# A nanobody against a bacterial ATPase

The starting design was a 121-residue nanobody (VHH) modelled against a bacterial ATPase, with both chains numbered sequentially.

Target: MEKIYIIGDIHTVSVFRLSGVEGVVSTADNALSKLEEIIVKRDAGIVLMTNDLAADLQARIREINLSMPSPVVIEIPAIDDTGGFRKSAMNYISEALGISL

Starting design: EVQLVESGGGLVQAGGSLRLSCAASGRTSSLGLMGWFRQAPGKERTFVARISGVGGATYYADSVKGRFTISRDNAKNTVYLQMNSLKPEDTAIYYCAAFQLLSGLKGRYYWGQGTQVTVSS

A model of the two together, with the target as the first chain:
């Protein structure tokens, strides 16, 4: 049984934590170190990462996704106060994985 | 439970083509990511290609980009790997993998038994 993690801003992570997803609050300055902490735990199946935090980490994300059976790092939009306000954590995860509900 | 069964492997000359299939059966309603990995003799299993469910976003290892194509038939819960311009270094056991989303927002990876691909020079 693998965990699904979310790395994002406090607003995004708070929504995911209420749904039972492991949440890691991060800023651009420490996003890499937070990602690496998850990798060494070896219990992640999927790591969701908001686009803004993933922007400077593309080389590492590619390396993880190409060299490891798990986890798979997937970019998602941060929860937007106007655009994504009403989406549930399940909706974000389903869209990221391409599961039709 | 989900079962993955690969087929389509075999012996082929360098420059040839093969098409692998991976059929998923069982409780398949929440399968998301599916993909292919390979393991050459004495080597670690390495990533080949991955495809998401609806929408079909694809991702490839550099060593196969341009030569291999992953595709998915969601109605059949089957993923395919079209392998063109095969090289001896593509010789490996090819494994299908799938990630299933479960309740509680957790998941499980499933692996097939593997299918042998041998490319002779």
């Amino acid at each position: 049984m693998e965990k699904i993690y979310i790395i994002g801003d406090i607003h995004t992570v708070s929504v995911f934590r209420l749904s039972g997803v492991e949440g890691v609050v991060s800023t651009a300055d420490n996003a890499l170190s937070k990602l690496e902490e998850i990798i060494v735990k070896r219990d992640a199946g999927i790591v969701l990462m908001t686009n803004d935090l993933a922007a400077d980490l593309q080389a590492r994300i590619r390396e993880i996704n190409l060299s490891m059976p798990s986890p798979v790092v997937i970019e998602i939009p941060a929860i937007d106060d106007t655009g994504g306000f009403r989406k549930s954590a399940m909706n974000y995860i389903s869209e990221a994985l391409g599961i039709s509900l | 439970e989900v079962q993955l069964v690969e087929s389509g492997g075999g012996l082929v000359q360098a420059g040839g083509s093969l098409r692998l299939s991976c059929a998923a059966s069982g409780r398949t309603s929440s399968l998301g990511l599916m993909g292919w990995f390979r393991q050459a003799p004495g080597k670690e299993r390495t990533f080949v290609a991955r495809i998401s469910g609806v929408g079909g976003a694809t991702y490839y290892a550099d060593s196969v980009k341009g030569r291999f194509t992953i595709s998915r038939d969601n109605a059949k819960n089957t993923v395919y790997l079209q392998m063109n311009s095969l090289k001896p270094e593509d010789t490996a056991i090819y494994y299908c993998a799938a990630f299933q989303l479960l309740s509680g927002l957790k998941g499980r990876y499933y692996w097939g038994q593997g299918t042998q691909v041998t490319v002779s020079s």

The binder's CDR3 covered a largely nonpolar surface: F99 lay against target G45, I46 and L97, while L101 and L105 shared target M90 and I93. Binder G107 and Y109 hydrogen-bonded to target E2. From CDR1 and CDR2, L33 and R50 rested on target V72, and G53 and V54 paired with the backbone of target L97 and G98. The framework reached target L66 and P69, and its D62 formed a salt bridge with target R62.

All structures and binding changes here are computational predictions, not observations.

## 1. L33R

L33R was predicted to be a large regression from the starting design. The binder's leucine had rested on target V72 and L97, and with arginine no reliable pose emerged. A long, charged side chain probably suited that nonpolar patch poorly.

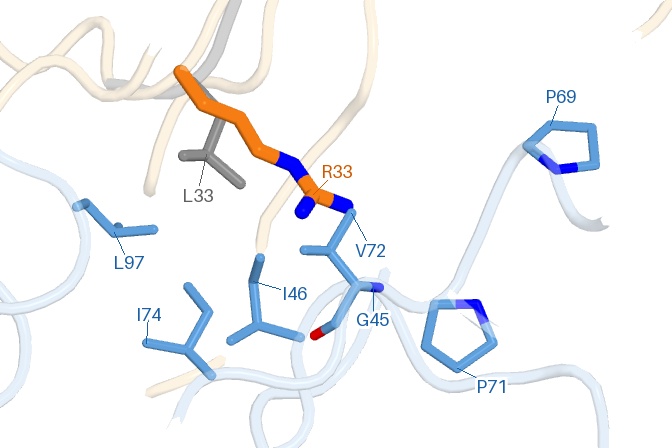
L33R overlaid on the earlier pose near target V72 and L97, with the old side chain gray, the new one orange and target residues blue. Throughout, dashed lines are the polar contacts of just the one model drawn; the text goes by what most predictions agree on, which may be fewer bonds.

## 2. R50L

When R50L was introduced into the current lead, still the starting design, predicted binding weakened sharply. Arginine had lain against target V72, and the variant could not be placed with confidence. Leucine is nonpolar enough for valine, so the position may need arginine's reach or polar tip.

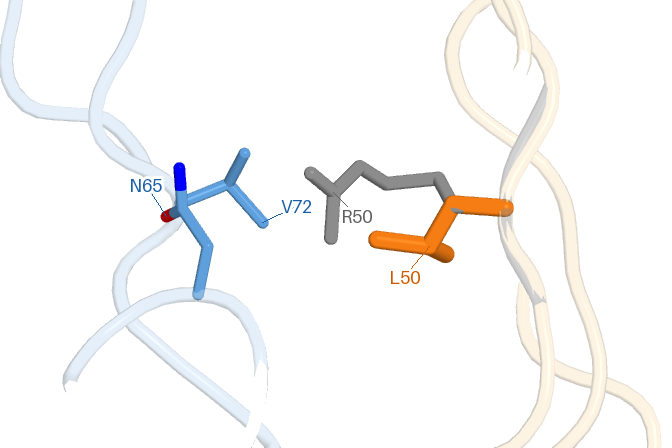
R50L overlaid on the earlier pose near target N65 and V72.

## 3. Y59T and L105Y

Y59T with L105Y was predicted to make a tighter binder, and this variant became the current lead. Binder Y105 kept leucine's partners, target S19, V21, M90 and I93, while T59 grazed target L66, where tyrosine had made no stable contact. Binder R50 gained a hydrogen bond to the backbone of target N65. The ring may have filled its site better, but neither replacement was tested alone.

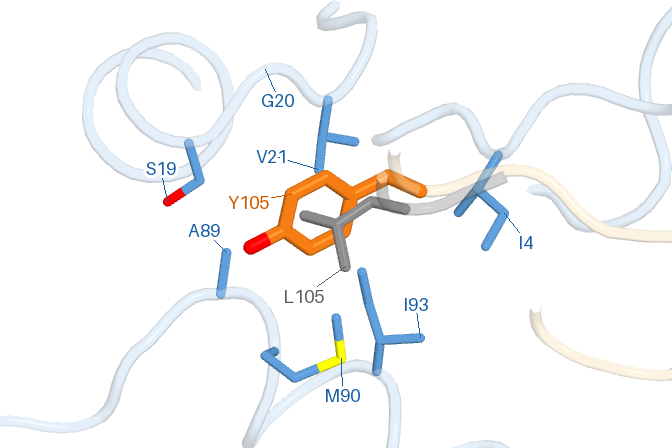
L105Y among target S19, V21, M90 and I93.

## 4. R50Q and Y109F

The pair R50Q and Y109F brought a steep decline in computed binding. No dependable pose was found. Glutamine shortened the binder side chain that had bonded to target N65, and phenylalanine lacked the hydroxyl that had bonded to the backbone of target G45. Either loss could have mattered.

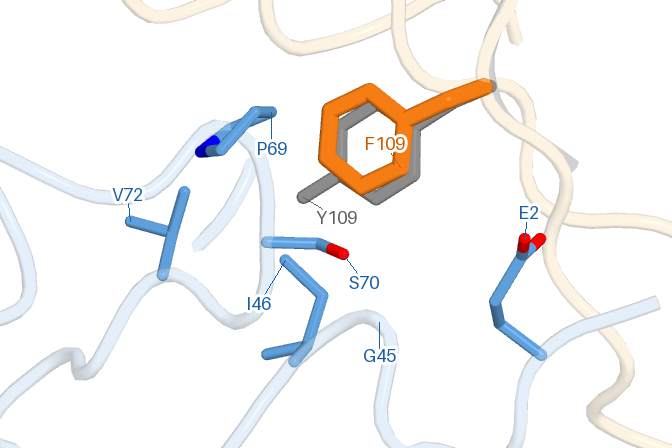
Y109F overlaid on the earlier pose near target E2, G45 and S70.

## 5. T59I and L101P

The variant carrying T59I and L101P was predicted to lower affinity. Binder I59, like threonine, only brushed target L66. Binder P101 kept target I99 and reached L97, but gave up M90 and I93. Proline's short reach and constrained backbone may have outweighed the new contacts that binder F99 and Y105 made with target I4.

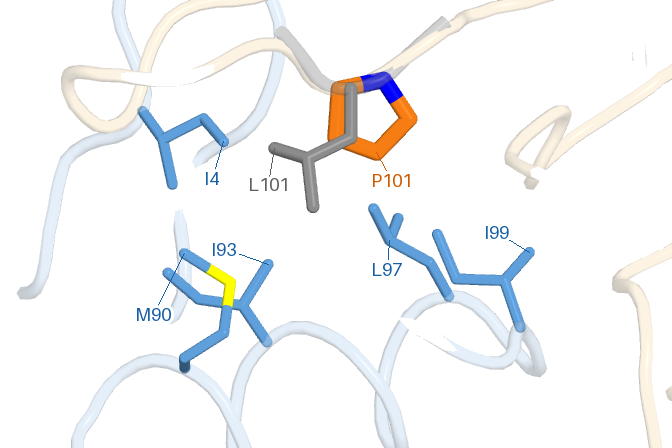
L101P near target M90, I93, L97 and I99.

## 6. Y105F and G107L

Swapping in Y105F and G107L left a weaker binder in the model. Binder F105 added target I4 and A89 to its partners, and L107 kept glycine's backbone bond to target E2 while settling against E2, I4, G45 and I46. However, binder Y109 lost its hold on target E2, and F99 lost target L97. The new packing may have come at the neighbours' expense.

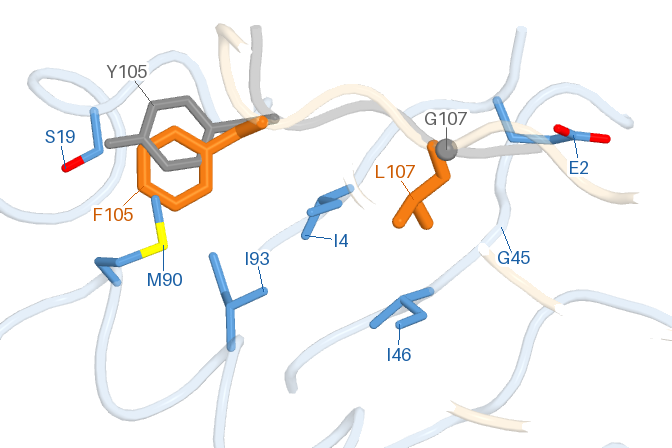
Y105F and G107L near target E2, I4, I46, M90 and I93.

## 7. L31P, L101Y and G107D

L31P, L101Y and G107D together were a large predicted regression, with no trustworthy pose. Binder L31 had only skimmed target I99, whereas L101 had nestled among target M90, I93 and I99. Tyrosine may have been too bulky there, or aspartate may have been repelled by target E2, but the effects could not be separated.

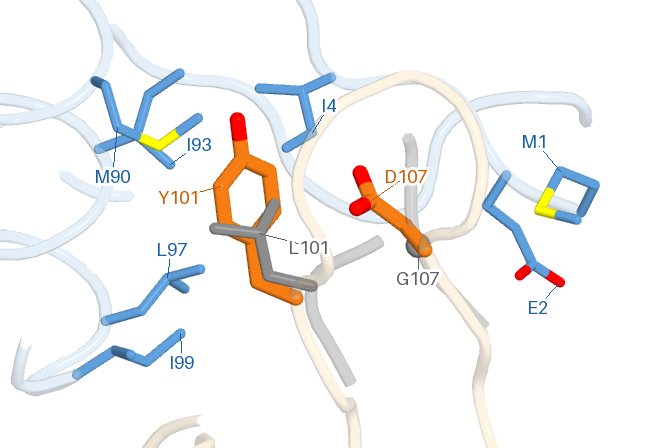
L101Y and G107D overlaid on the earlier pose near target E2, M90, I93 and I99.

## 8. F99L and G107L

With F99L and G107L in the current lead, modelled binding weakened. Binder L99 retained target I46 but lost G45 and L97, and L107 again occupied the surface around target I4 and I46. Binder Y109 traded its hydrogen bonds to target E2 and G45 for one to P69, possibly a poor exchange.

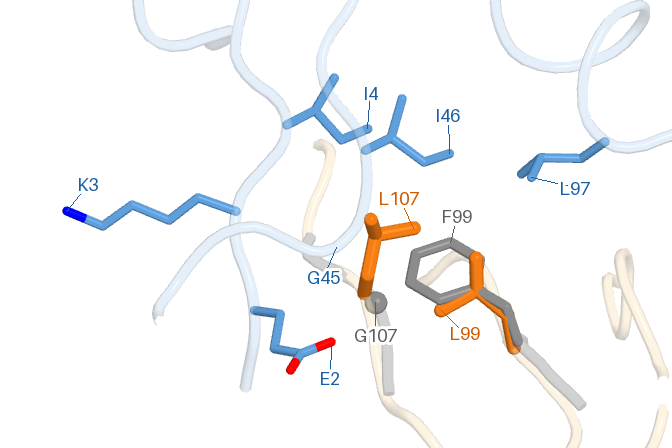
F99L and G107L near target E2, I4, G45, I46 and L97.

## 9. G107L

G107L alone was predicted to make a much looser binder. Leucine added the same packing as before, and binder Y109 again lost its bonds to target E2 and G45, turning toward P69. Binder L107 and F99 both had claims on target G45 and I46, so crowding was a plausible cause.

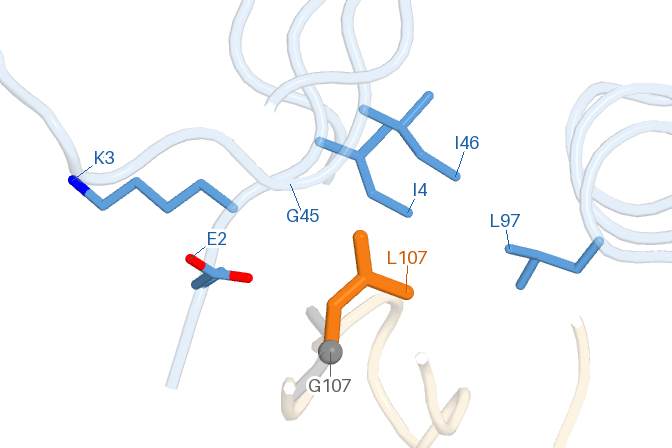
G107L near target E2, I4, G45 and I46.

## 10. F99Y and Y109S

Changing the binder by F99Y and Y109S produced a severe drop in predicted binding. No convincing pose remained. The first replacement added a hydroxyl to a ring lying on target I46 and L97, and the second removed the ring that had covered target E2, G45 and S70. Either might have unsettled this part of CDR3.

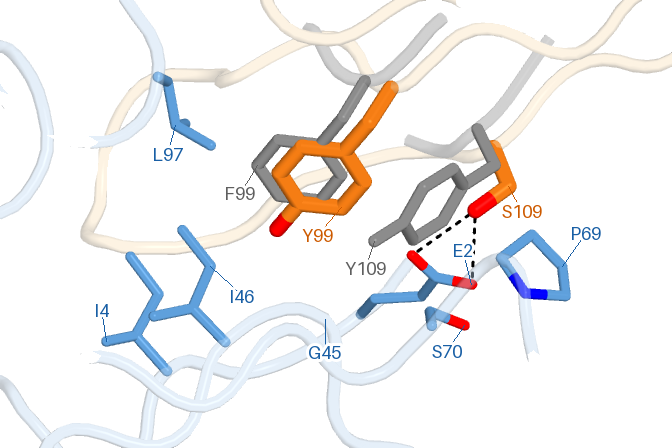
F99Y and Y109S overlaid on the earlier pose near target E2, G45, I46 and S70.

## 11. F99K and G107L

The combination of F99K and G107L was computed to enhance affinity, and it became the current lead. Binder K99 left phenylalanine's nonpolar patch, forming a salt bridge with target E2 and hydrogen bonds to target S70 and the backbone of P69. Binder L107 covered target I4, G45 and I46, while Y109 again lost its bonds to target E2 and G45.

Since G107L alone had fared badly, lysine made the difference in this background. It probably freed room for leucine and took over the polar role of binder Y109.

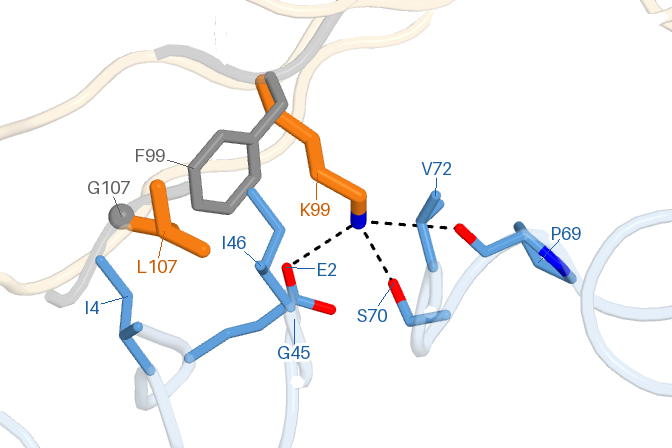
F99K and G107L near target E2, I46, P69 and S70.

## 12. Y109H

Swapping in Y109H gave a stronger predicted binder, which was carried forward. Tyrosine had by then been resting only on target P69, and histidine made just glancing contact with target E2, P69 and S70. The contacts did not explain the gain, though a smaller ring may have fitted better beside binder K99.

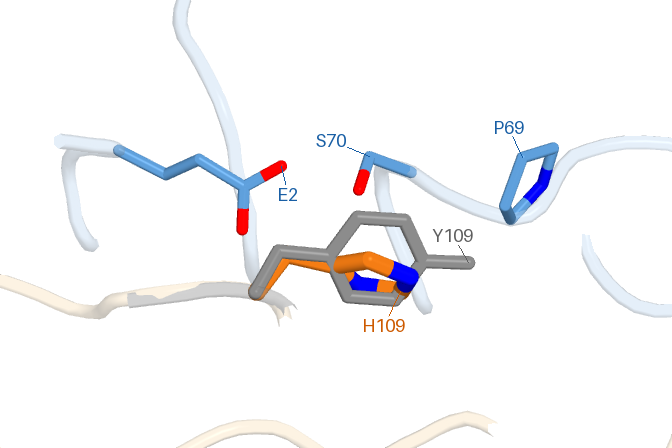
Y109H near target E2, P69 and S70.

## 13. G32M and S52L

G32M with S52L showed essentially no predicted change, and the current lead was kept. Both positions had been on the fringe of target L97. Binder M32 now met target I46, L97 and I99, and L52 met target I74. Meanwhile binder L33 exchanged target L97 for I74, and binder L101 lost target I93, so gains and losses may have cancelled.

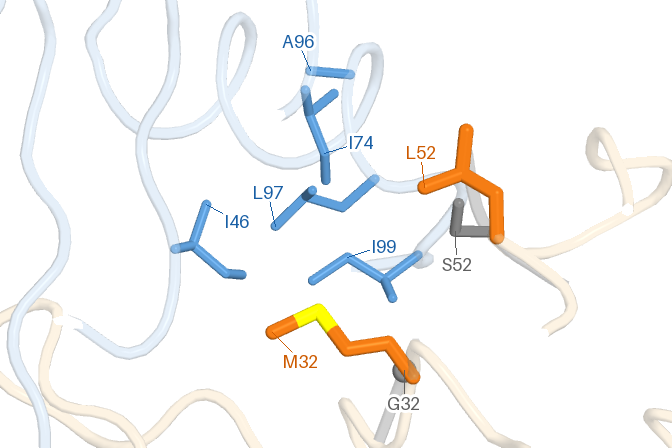
G32M and S52L near target I46, I74, L97 and I99.

## 14. L33N and Y105W

When L33N and Y105W were introduced, computed binding weakened. Binder N33 barely reached target L97, where leucine had covered I46, V72 and L97. Binder W105 bonded to the backbone of target S19 and touched target L101 but lost V21, while the binder's own L101 lost target M90 and I93. Thinner nonpolar packing at either site could have been responsible.

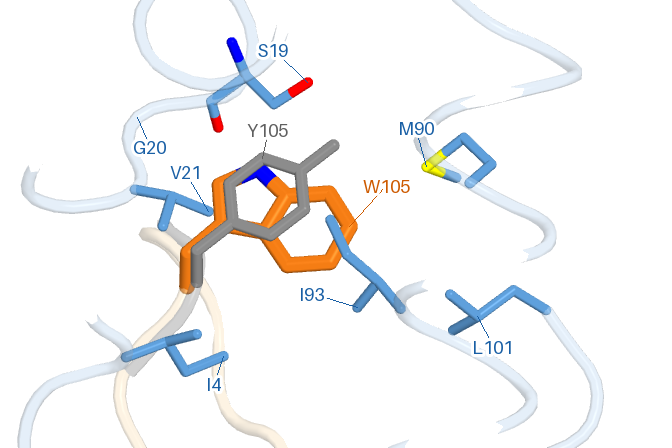
Y105W near target S19, V21, M90, I93 and L101.

## 15. L33E and L102V

L33E with L102V was predicted to loosen binding. Binder V102 kept leucine's contact with target M1, but E33 only grazed target V72 and L97, and binder K99 lost its bond to target P69. Glutamate was the likelier cause, since every variant with a polar or charged residue at binder position 33 had fared worse.

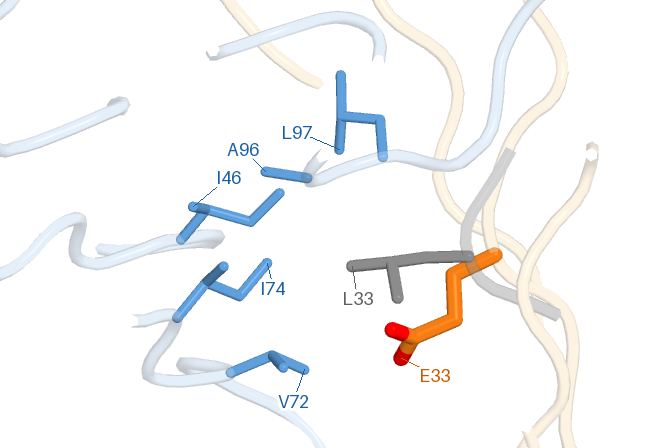
L33E near target I46, V72 and L97.

## 16. V54S, K99Y and Y105G

The replacements V54S, K99Y and Y105G led to a large decline in modelled binding. Binder S54 brushed target G98, where valine had held no steady contact in the current lead. Binder Y99 hydrogen-bonded to target E2 and G45 but could not supply lysine's salt bridge. Binder G105 gained a backbone bond to target I4 yet left S19, V21, M90 and I93 without the ring. Both CDR3 losses probably contributed.

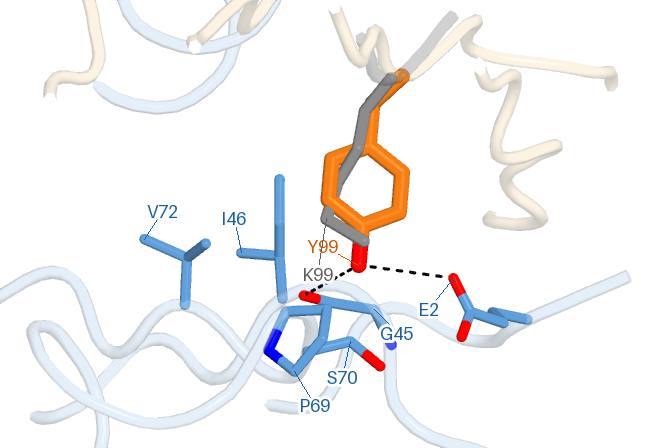
K99Y near target E2, G45, P69 and S70.

## 17. G32A, L33I and S52I

The variant with G32A, L33I and S52I was predicted to raise affinity and became the current lead. Binder I33 kept target I46 and V72 but released L97, which A32 and I52 now packed against instead of merely grazing. Binder I52 also reached target I74, and R50 gained a bond to the backbone of target M68. Binder L101 exchanged target M90 and I93 for target L101. The three nonpolar side chains may have shared the patch more snugly, though none was tested alone.

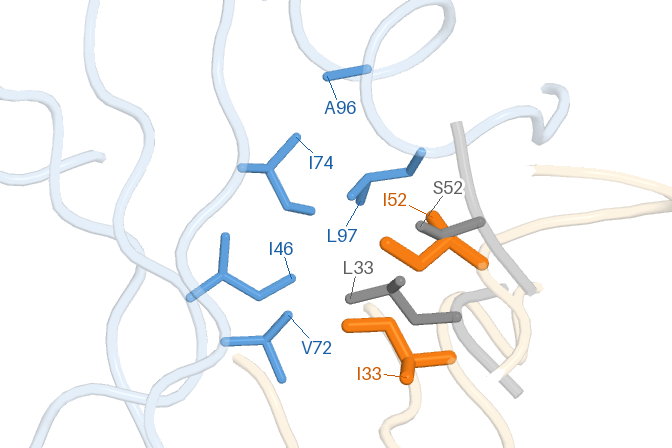
L33I and S52I near target I46, V72, I74 and L97.

## The resulting design

The best design overall carried G32A, L33I, S52I, Y59T, F99K, L105Y, G107L and Y109H. It was predicted to bind far better than the starting design, with a confidently modelled interface.

Final design: EVQLVESGGGLVQAGGSLRLSCAASGRTSSLAIMGWFRQAPGKERTFVARIIGVGGATTYADSVKGRFTISRDNAKNTVYLQMNSLKPEDTAIYYCAAKQLLSGYKLRHYWGQGTQVTVSS

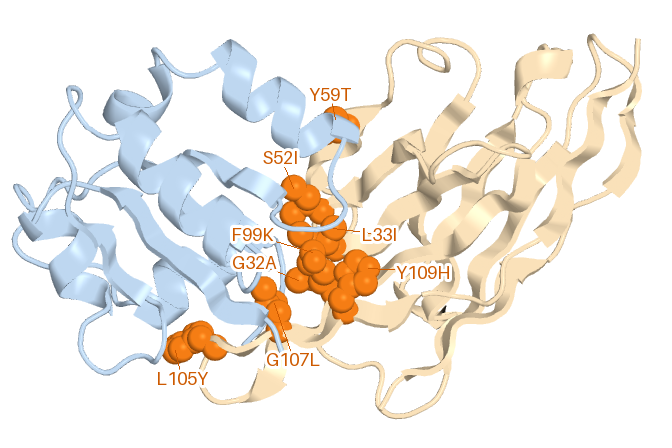
The final complex, with the target pale blue, the binder pale orange and side chains that differ from the start as orange spheres.

## What the target wants from a binder

The predictions favored nonpolar cover for target I46, V72, I74 and L97, supplied by alanine at binder position 32 and isoleucines at 33 and 52. They also favored tyrosine at binder 105 against target S19, V21 and I93, and keeping leucine at binder 101 beside target I99.

Around target E2, the preferred arrangement was lysine at binder 99 for the salt bridge, leucine at 107 over target I4 and I46, and the smaller histidine at 109. Binder R50, which bonded to the backbone of target N65 and M68, was best retained. The backbone pairing of binder G53 and V54 and the framework contacts with target R62, L66 and P69 completed the interface.

The predictions argued against polar or charged residues at binder 33, shortening binder R50, and placing leucine at binder 107 without lysine at 99. Variants with proline or tyrosine at binder 101, tyrosine at 99 or glycine at 105 also fared poorly, although always alongside other replacements.